# Designing a nanobody against a Burkholderia acyl carrier protein

Target, an acyl carrier protein family member from an unclassified Burkholderia: MENGIAEKNAFVAKVIGILEHIMAHKELDIHIEPDTPLFDSRILDSVTFVEFITALEVELDVSVPDQKMSTQFFATPAHIGEHFGN

Starting nanobody (VHH): QVQLVESGGGLVQAGDSLTLSCAASGRRFRHMAKGWFRQHPGKEREFVASIGLFGDITYYADSVKGRFTISRDDVKNMVYLQMNSLKPEDTAVYYCAAAWSLRPVTRPEEYDYWGQGTQVTVSS

Co-folded model of the target and the binder:
């Protein structure tokens, strides 16, 4: 359990790092926390969601099936960790 | 905009160690992959080392593997190249570079920003 929690926290930190990378490339220097609401805050939208999914799959070796490509699974970095992290 | 300034070059003897530093101006630097390249007299720039966004993945040219170590300090907005067991063939101008990539990249055309270079001379 404790090893799984540490691995999930490391996964969530990398998720945040990818999101901040995408925002910084767009010249937005924002701070993202595990509970940051990604769609309400406009961090994820139709364009950045595609960029993020690509990076998530490539960099973190995650598979995102079509039925999980919805806002409920990507609401916060913590939610992403719950649904896709180990 | 990111600007990169190398420092720490100089004249040393074979077998010596040297640390190169690269200072960045710009808050976006910490969100980029970093690399070191070098240029021998009359030659094209060649890859030395690179480090990805998260710092956990690194690549090295075969000629420096085991002797050189790349590292990054995103709080200080710095990237470093520790050079040990220097050889006369390490003599070159060393360039710091940054790329909009999550992964470390090894080809110079993949890098978006470049420093001015610092000379390293290793006498035999």

## The site

The binder faces a helical surface of the target that includes Lys14, Gly17, Ile18, Glu20, His21, Ala24, His25, Ala55, Glu59 and Leu60, bordered by a loop carrying Glu27, Leu28 and Asp29. Residues are numbered sequentially along each chain, without an antibody numbering scheme. Every structure and outcome here is a computer prediction, with no laboratory measurement behind it.

Each mutation is in the binder, and each mutant is compared with its parent, the best design up to that point.

## The helical face and its charged edges

What happens with R28G in CDR1 and R103D in CDR3?

Result: The mutant scores below the parent. Binder Arg28 hydrogen-bonds to the backbone of target Ala24, and binder Arg103 forms a salt bridge with target Glu59. Glycine has no side chain to offer, and aspartate would bring like charges together. Either could matter, and the mutant cannot be placed with confidence.

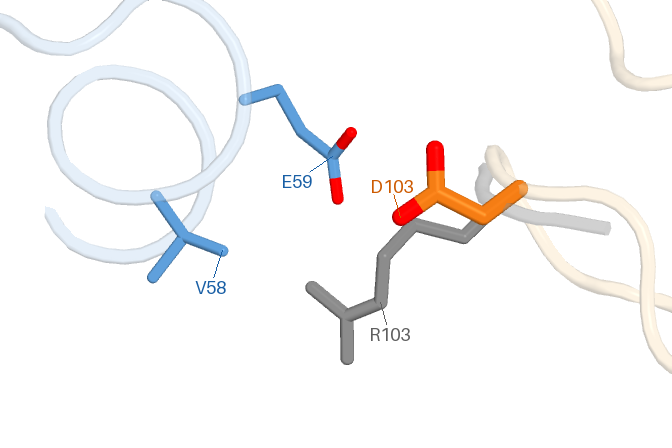
R103D near target Val58 and Glu59, with the old side chain in gray, the new one in orange and target residues in blue. Each close-up shows one of several predicted models, with close polar atoms joined by dashes; the discussion ignores those that don't recur across predictions.

How does F54N, in CDR2, fare?

Result: It scores far below the parent. Binder Phe54 rests on target Lys14, Gly17 and Ile18, a patch that is largely nonpolar apart from the lysine's tip. Small, polar asparagine probably covers it poorly, and no reliable binding geometry emerges.

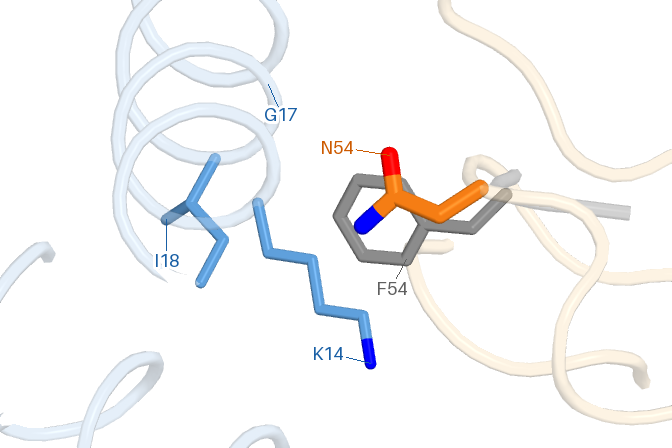
F54N beside target Lys14, Gly17 and Ile18.

What does R103Y do by itself?

Result: It is expected to hurt badly. Tyrosine has bulk and can hydrogen-bond, but it cannot replace arginine's ionic pairing with target Glu59. The binder's placement becomes uncertain after this single mutation, suggesting that the positive charge matters.

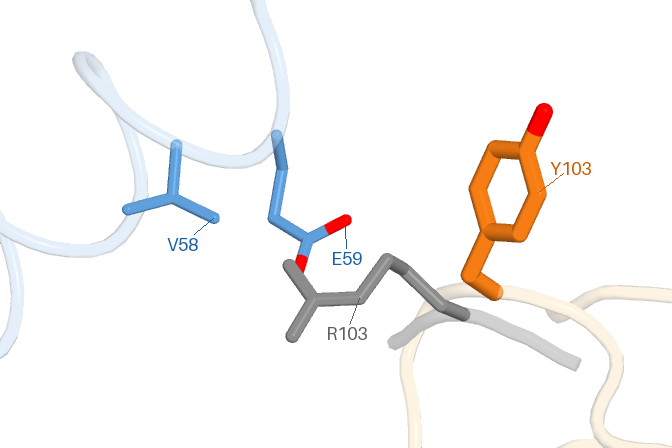
R103Y near target Val58 and Glu59.

What about R103E with R107S, both in CDR3?

Result: The pair scores far below the parent, with no dependable model of the complex. Binder Arg107 has no stable contact with the target, so suspicion falls on position 103, where glutamate would repel target Glu59. An indirect effect of Ser107 remains possible.

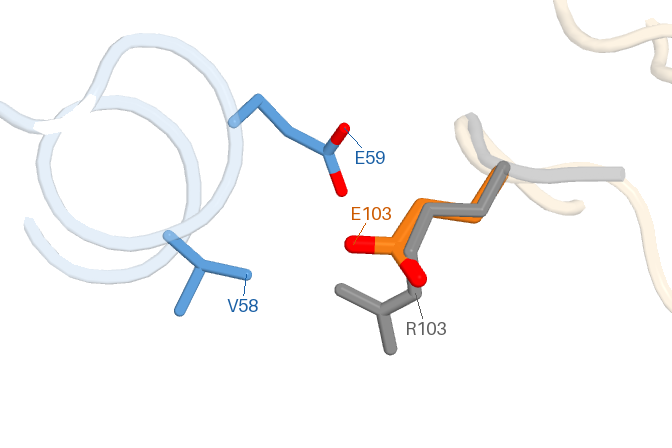
R103E near target Val58 and Glu59.

How do R27K in CDR1 and F54M compare with the parent?

Result: Together they are expected to hurt severely. Lysine keeps the charge with which binder Arg27 pairs with target Asp29, while methionine keeps position 54 nonpolar but trades a flat ring for a flexible chain. Conservative as both look, the predicted arrangement is unreliable, and their effects cannot be separated.

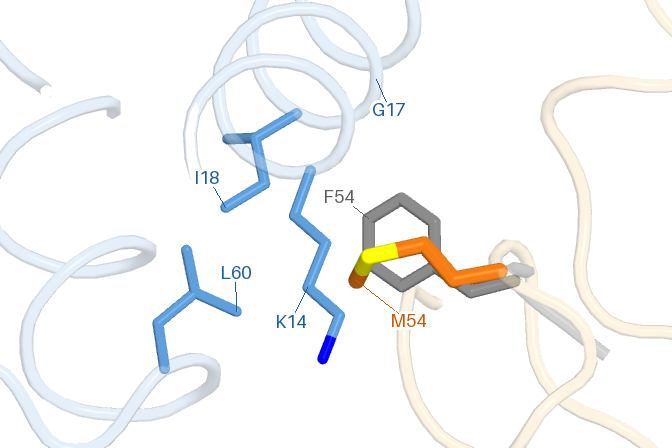
F54M among target Lys14, Gly17, Ile18 and Leu60.

## Around target His21 and Ala24

What follows from combining R27L with L102Y in CDR3?

Result: This mutant scores above the starting design and becomes the parent. Binder Tyr102 keeps leucine's contacts with target Ile18, His21 and Glu59 and extends to Ala55, so the larger ring may fill this space better. Binder Leu27 still touches target Asp29, without the salt bridge.

Elsewhere, binder His31 settles against target His21, binder Arg28 loses its hydrogen bond, and binder Phe54 leaves target Gly17. Neither mutation can be credited alone.

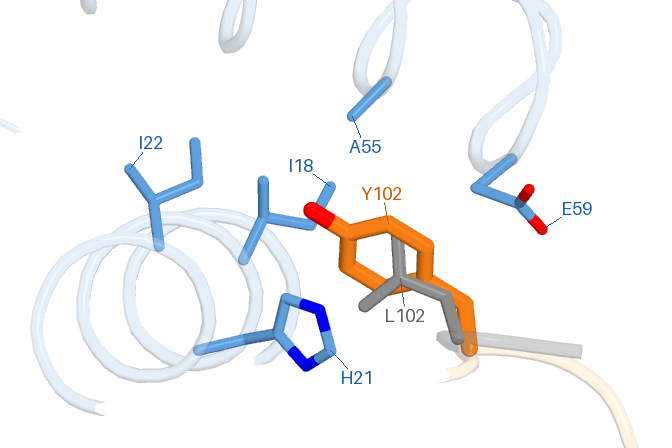
L102Y among target Ile18, His21, Ile22, Ala55 and Glu59.

On this new parent, what is the effect of F54I?

Result: It is expected to hurt. Isoleucine touches target Lys14 and Ile18 just as phenylalanine does, but binder Asp56 loses its salt bridge to that lysine, and binder His31 stops packing against target His21. The ring may help hold its neighbors in position, which nonpolar character alone would not ensure.

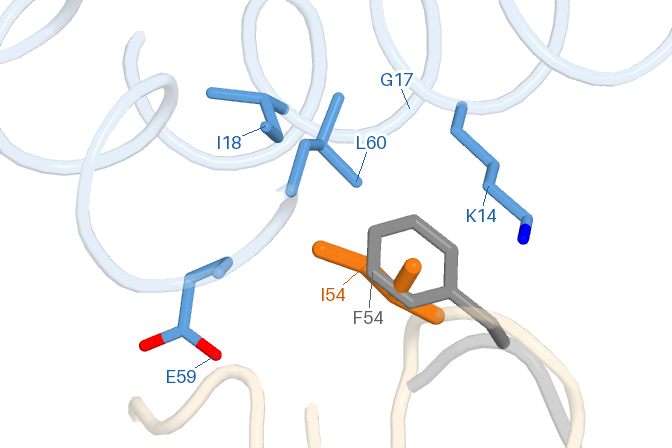
F54I with target Lys14, Gly17, Ile18, Glu59 and Leu60.

How does the CDR3 pair S101R and Y102N perform?

Result: It scores well below the parent, and the binder's position is left in doubt. Binder Ser101 only grazes target His21, so arginine may be crowded there. Asparagine at 102 is probably too small and polar to span target Ile18, His21, Ala55 and Glu59 as tyrosine does.

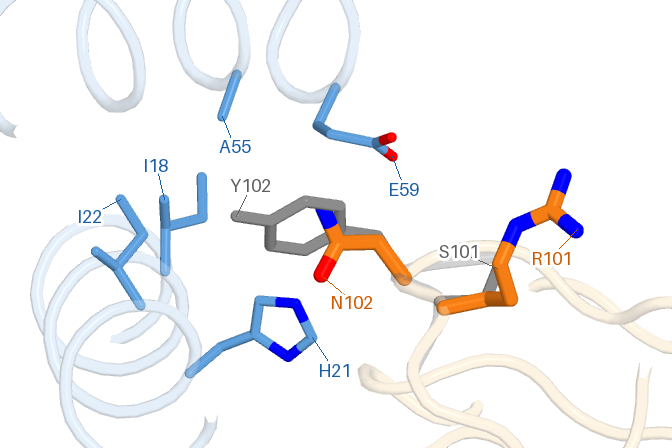
Y102N and S101R near target Ile18, His21, Ile22, Ala55 and Glu59.

Does R28K make a difference?

Result: It is expected to help, and Lys28 is carried forward. Both side chains are positive and only brush target Ala24. Binder Phe54 regains its contact with target Gly17, but the contacts offer no clear explanation for the gain.

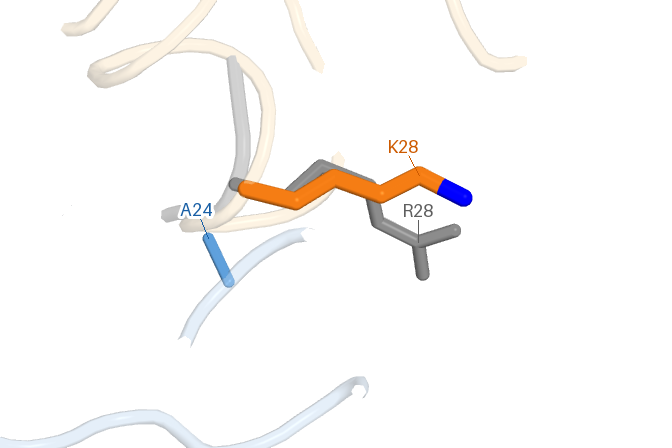
R28K beside target Ala24.

What happens when K28Y is joined by L53Q in CDR2?

Result: The mutant scores below its parent. Binder Tyr28 lies against target Ala24, Glu27 and Asp29 and hydrogen-bonds to the Glu27 backbone. Binder Gln53 keeps leucine's packing on target His21 and adds hydrogen bonds to it and to the backbone of target Gly17. Binder Leu27, however, loses target Asp29.

New contacts do not guarantee a better design. Burying a polar amide or removing a positive charge beside an acidic loop may cost more than they return.

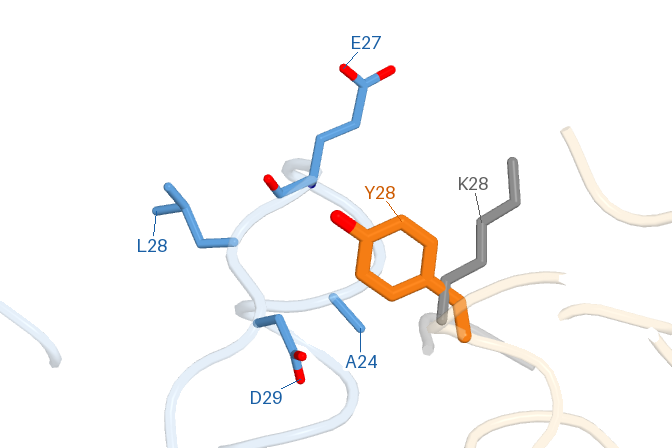
K28Y beside target Ala24, Glu27, Leu28 and Asp29.

What is the outcome of H31N in CDR1 with Y102N?

Result: A large drop puts it below the parent, with no trustworthy placement. Binder His31 lies against target Glu20, His21 and Ala24 and makes a backbone hydrogen bond with His21. The mutations remove rings on both sides of that target histidine. Asn102 has now appeared in two poor mutants, though never alone.

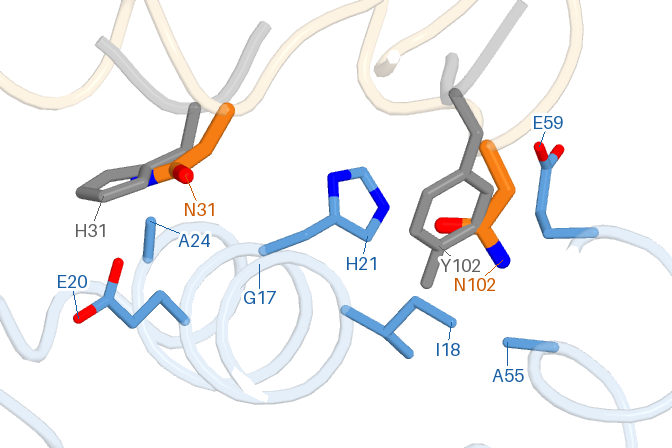
Y102N and H31N around target Gly17, Ile18, Glu20, His21, Ala24, Ala55 and Glu59.

## The target loop and the adjoining helix

How do L27R and W100K, in CDR1 and CDR3, fare together?

Result: They are expected to hurt greatly, and the complex is no longer confidently modelled. Arginine at 27 paired with target Asp29 in the starting design, so W100K is the likelier cause. Binder Trp100 spreads over target His21, Ala24 and His25, a surface that a slender, charged lysine would cover poorly.

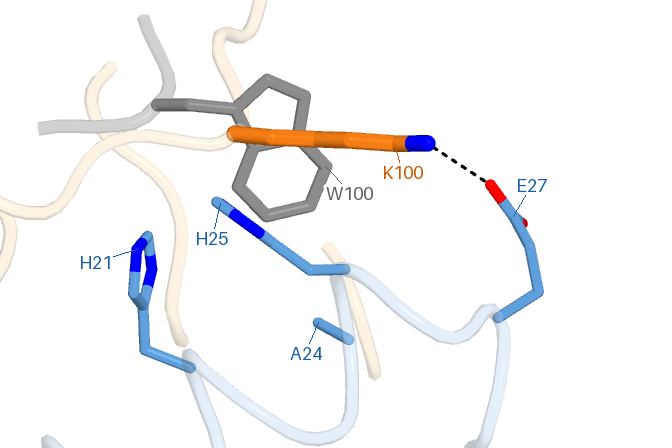
W100K near target His21, Ala24, His25 and Glu27.

What does L27W do alongside F54I?

Result: The mutant scores about level with the parent, which is retained. Binder Leu27 touches only target Asp29, whereas tryptophan also reaches target Ala24, Glu27 and Leu28, and binder Lys28 gains a salt bridge to target Glu27. Binder Ile54 touches target Lys14 and Ile18 in place of Lys14 and Gly17, and the salt bridge from binder Asp56 disappears again. Since F54I alone scored below an earlier parent, a gain at 27 may be offsetting a loss at 54.

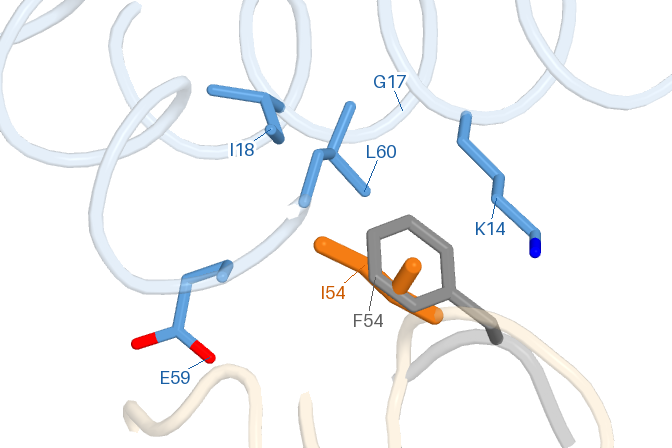
F54I among target Lys14, Gly17, Ile18, Glu59 and Leu60.

And L27F with S101T?

Result: The combination scores above the parent and replaces it. Like tryptophan, binder Phe27 lies along target Ala24, Glu27, Leu28 and Asp29, and binder Lys28 again pairs with target Glu27. Binder Phe54 slips off target Gly17. Binder Thr101 makes only glancing contact with target His21, as serine did, so the ring at 27 is the more plausible source of the gain, although it is not tested alone.

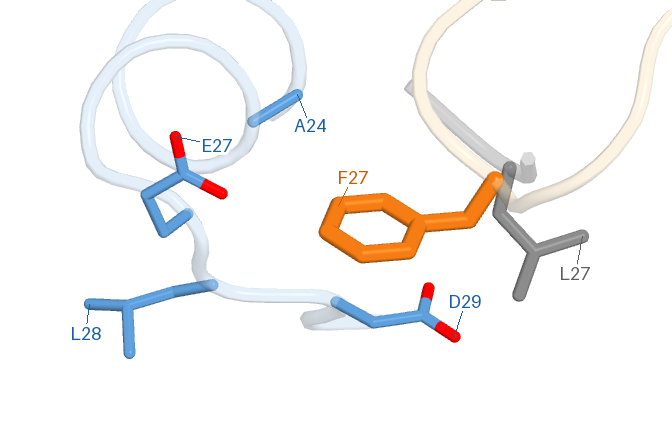
L27F against target Ala24, Glu27, Leu28 and Asp29.

## The rings along the helices

What is the effect of F27L with Y102F?

Result: It scores far below the parent. Binder Leu27 retreats to target Asp29 alone, and the salt bridge from binder Lys28 goes. Binder Phe54 exchanges target Ile18 and Leu60 for Gly17, while binder His31 gains packing on target His21. Binder Phe102 touches the same residues as tyrosine, so the visible losses point toward position 27, though the missing hydroxyl may contribute.

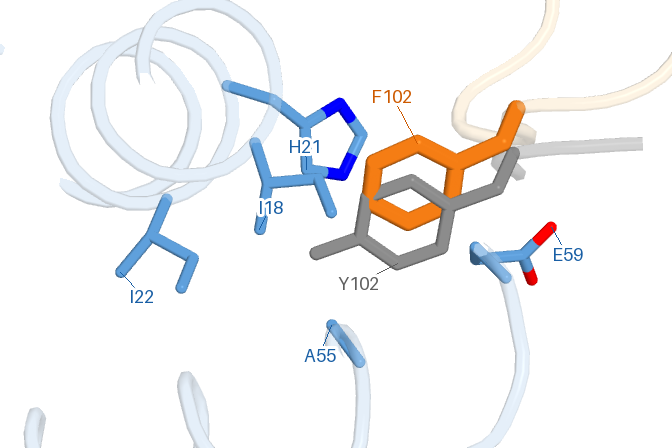
Y102F among target Ile18, His21, Ile22, Ala55 and Glu59.

How does the binder respond to W100L and Y102L?

Result: These mutations are expected to hurt substantially. Binder Leu100 keeps target His25 but loses His21 and Ala24, and binder Leu102 keeps target His21 and Glu59 but loses Ile18 and Ala55. Leucine seems too small to replace these rings.

Binder Phe54 also leaves target Leu60 and picks up Gly17. New packing of binder Lys28 on target Ala24 and a salt bridge from binder Arg30 to target Asp29 do not make up the difference.

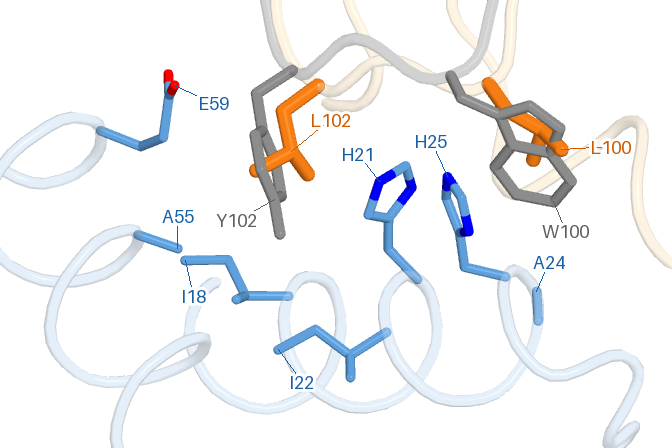
Y102L and W100L near target Ile18, His21, Ile22, Ala24, His25, Ala55 and Glu59.

What about D56T in CDR2 together with Y102F?

Result: This mutant scores below the parent. Neutral threonine gives up binder Asp56's salt bridge to target Lys14 and finds no steady contact of its own. Binder Phe102 again keeps tyrosine's partners, while binder Phe54 loses target Leu60. The lost ion pair is a plausible cause, but both mutants with Y102F score lower, so the hydroxyl may matter too.

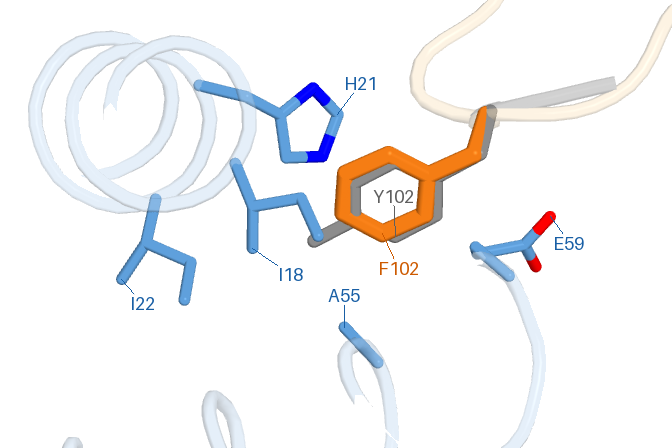
Y102F beside target Ile18, His21, Ile22, Ala55 and Glu59.

What does W100L do alone?

Result: It scores far below the parent. Leucine still touches target His21 and His25 but no longer covers Ala24. A new backbone hydrogen bond with target His25 and a salt bridge between binder Arg30 and target Asp29 do not compensate. This isolates position 100, where tryptophan's broad, flat surface appears to be what counts.

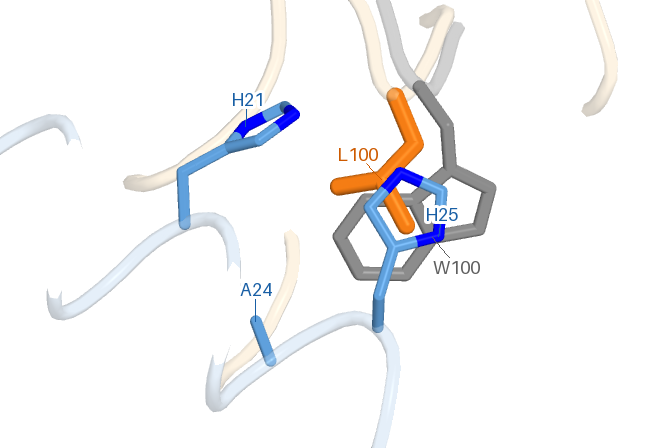
W100L beside target His21, Ala24 and His25.

How does H31Y compare?

Result: It is expected to hurt. Tyrosine keeps histidine's packing on target Glu20 and Ala24 and the backbone hydrogen bond with target His21. The contacts do not explain the drop, though the smaller ring may simply fit better.

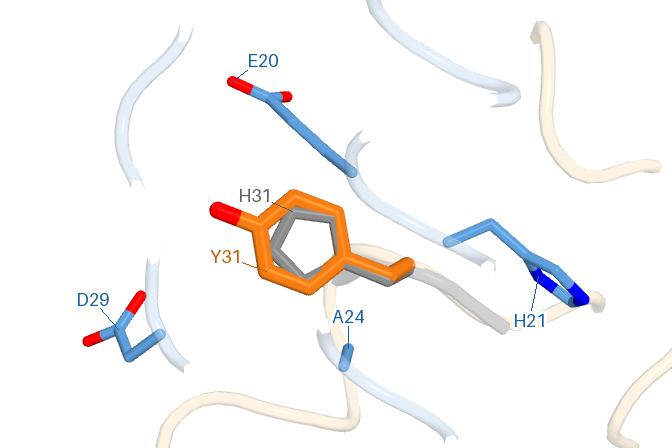
H31Y near target Glu20, His21, Ala24 and Asp29.

## What this target wants

The best design carries R27F, R28K, S101T and L102Y. It scores far above the starting nanobody, and its interface is predicted with confidence.

Final sequence: QVQLVESGGGLVQAGDSLTLSCAASGFKFRHMAKGWFRQHPGKEREFVASIGLFGDITYYADSVKGRFTISRDDVKNMVYLQMNSLKPEDTAVYYCAAAWTYRPVTRPEEYDYWGQGTQVTVSS

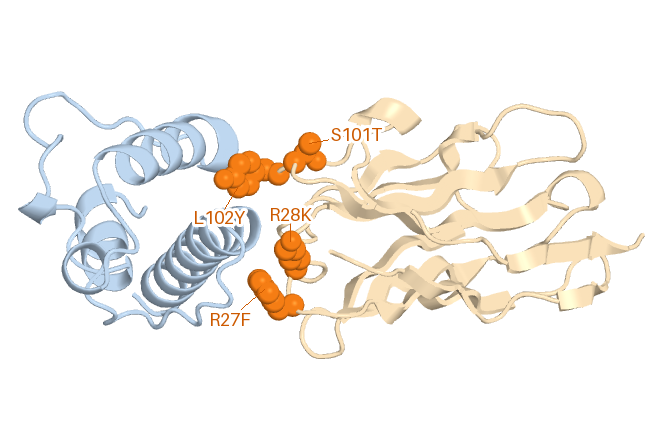
The final complex, with the target in pale blue, the binder in pale orange and side chains that differ from the start as orange spheres.

The predictions favor aromatic side chains spread over the site. Single mutations support binder Trp100 across target His21, Ala24 and His25, and binder Phe54 against target Lys14 and Ile18, with Leu60 also in reach. Paired mutations suggest tyrosine at binder position 102, between target Ile18, His21, Ala55 and Glu59, and a ring at binder position 27 along the target loop. Near target His21, histidine is preferred to tyrosine at binder position 31, and leucine is retained at 53. Thr101 has no demonstrated role.

Around these rings, the predictions favor complementary charges. The clearest case is binder Arg103 against target Glu59. Binder Asp56 pairs with target Lys14, and binder Lys28 with target Glu27 when an aromatic residue occupies binder position 27.

They disfavor neutral or acidic replacements for Arg103, and smaller or non-aromatic residues at 54, 100 and probably 102. Extra hydrogen bonds or salt bridges elsewhere are not expected to make up for lost aromatic packing.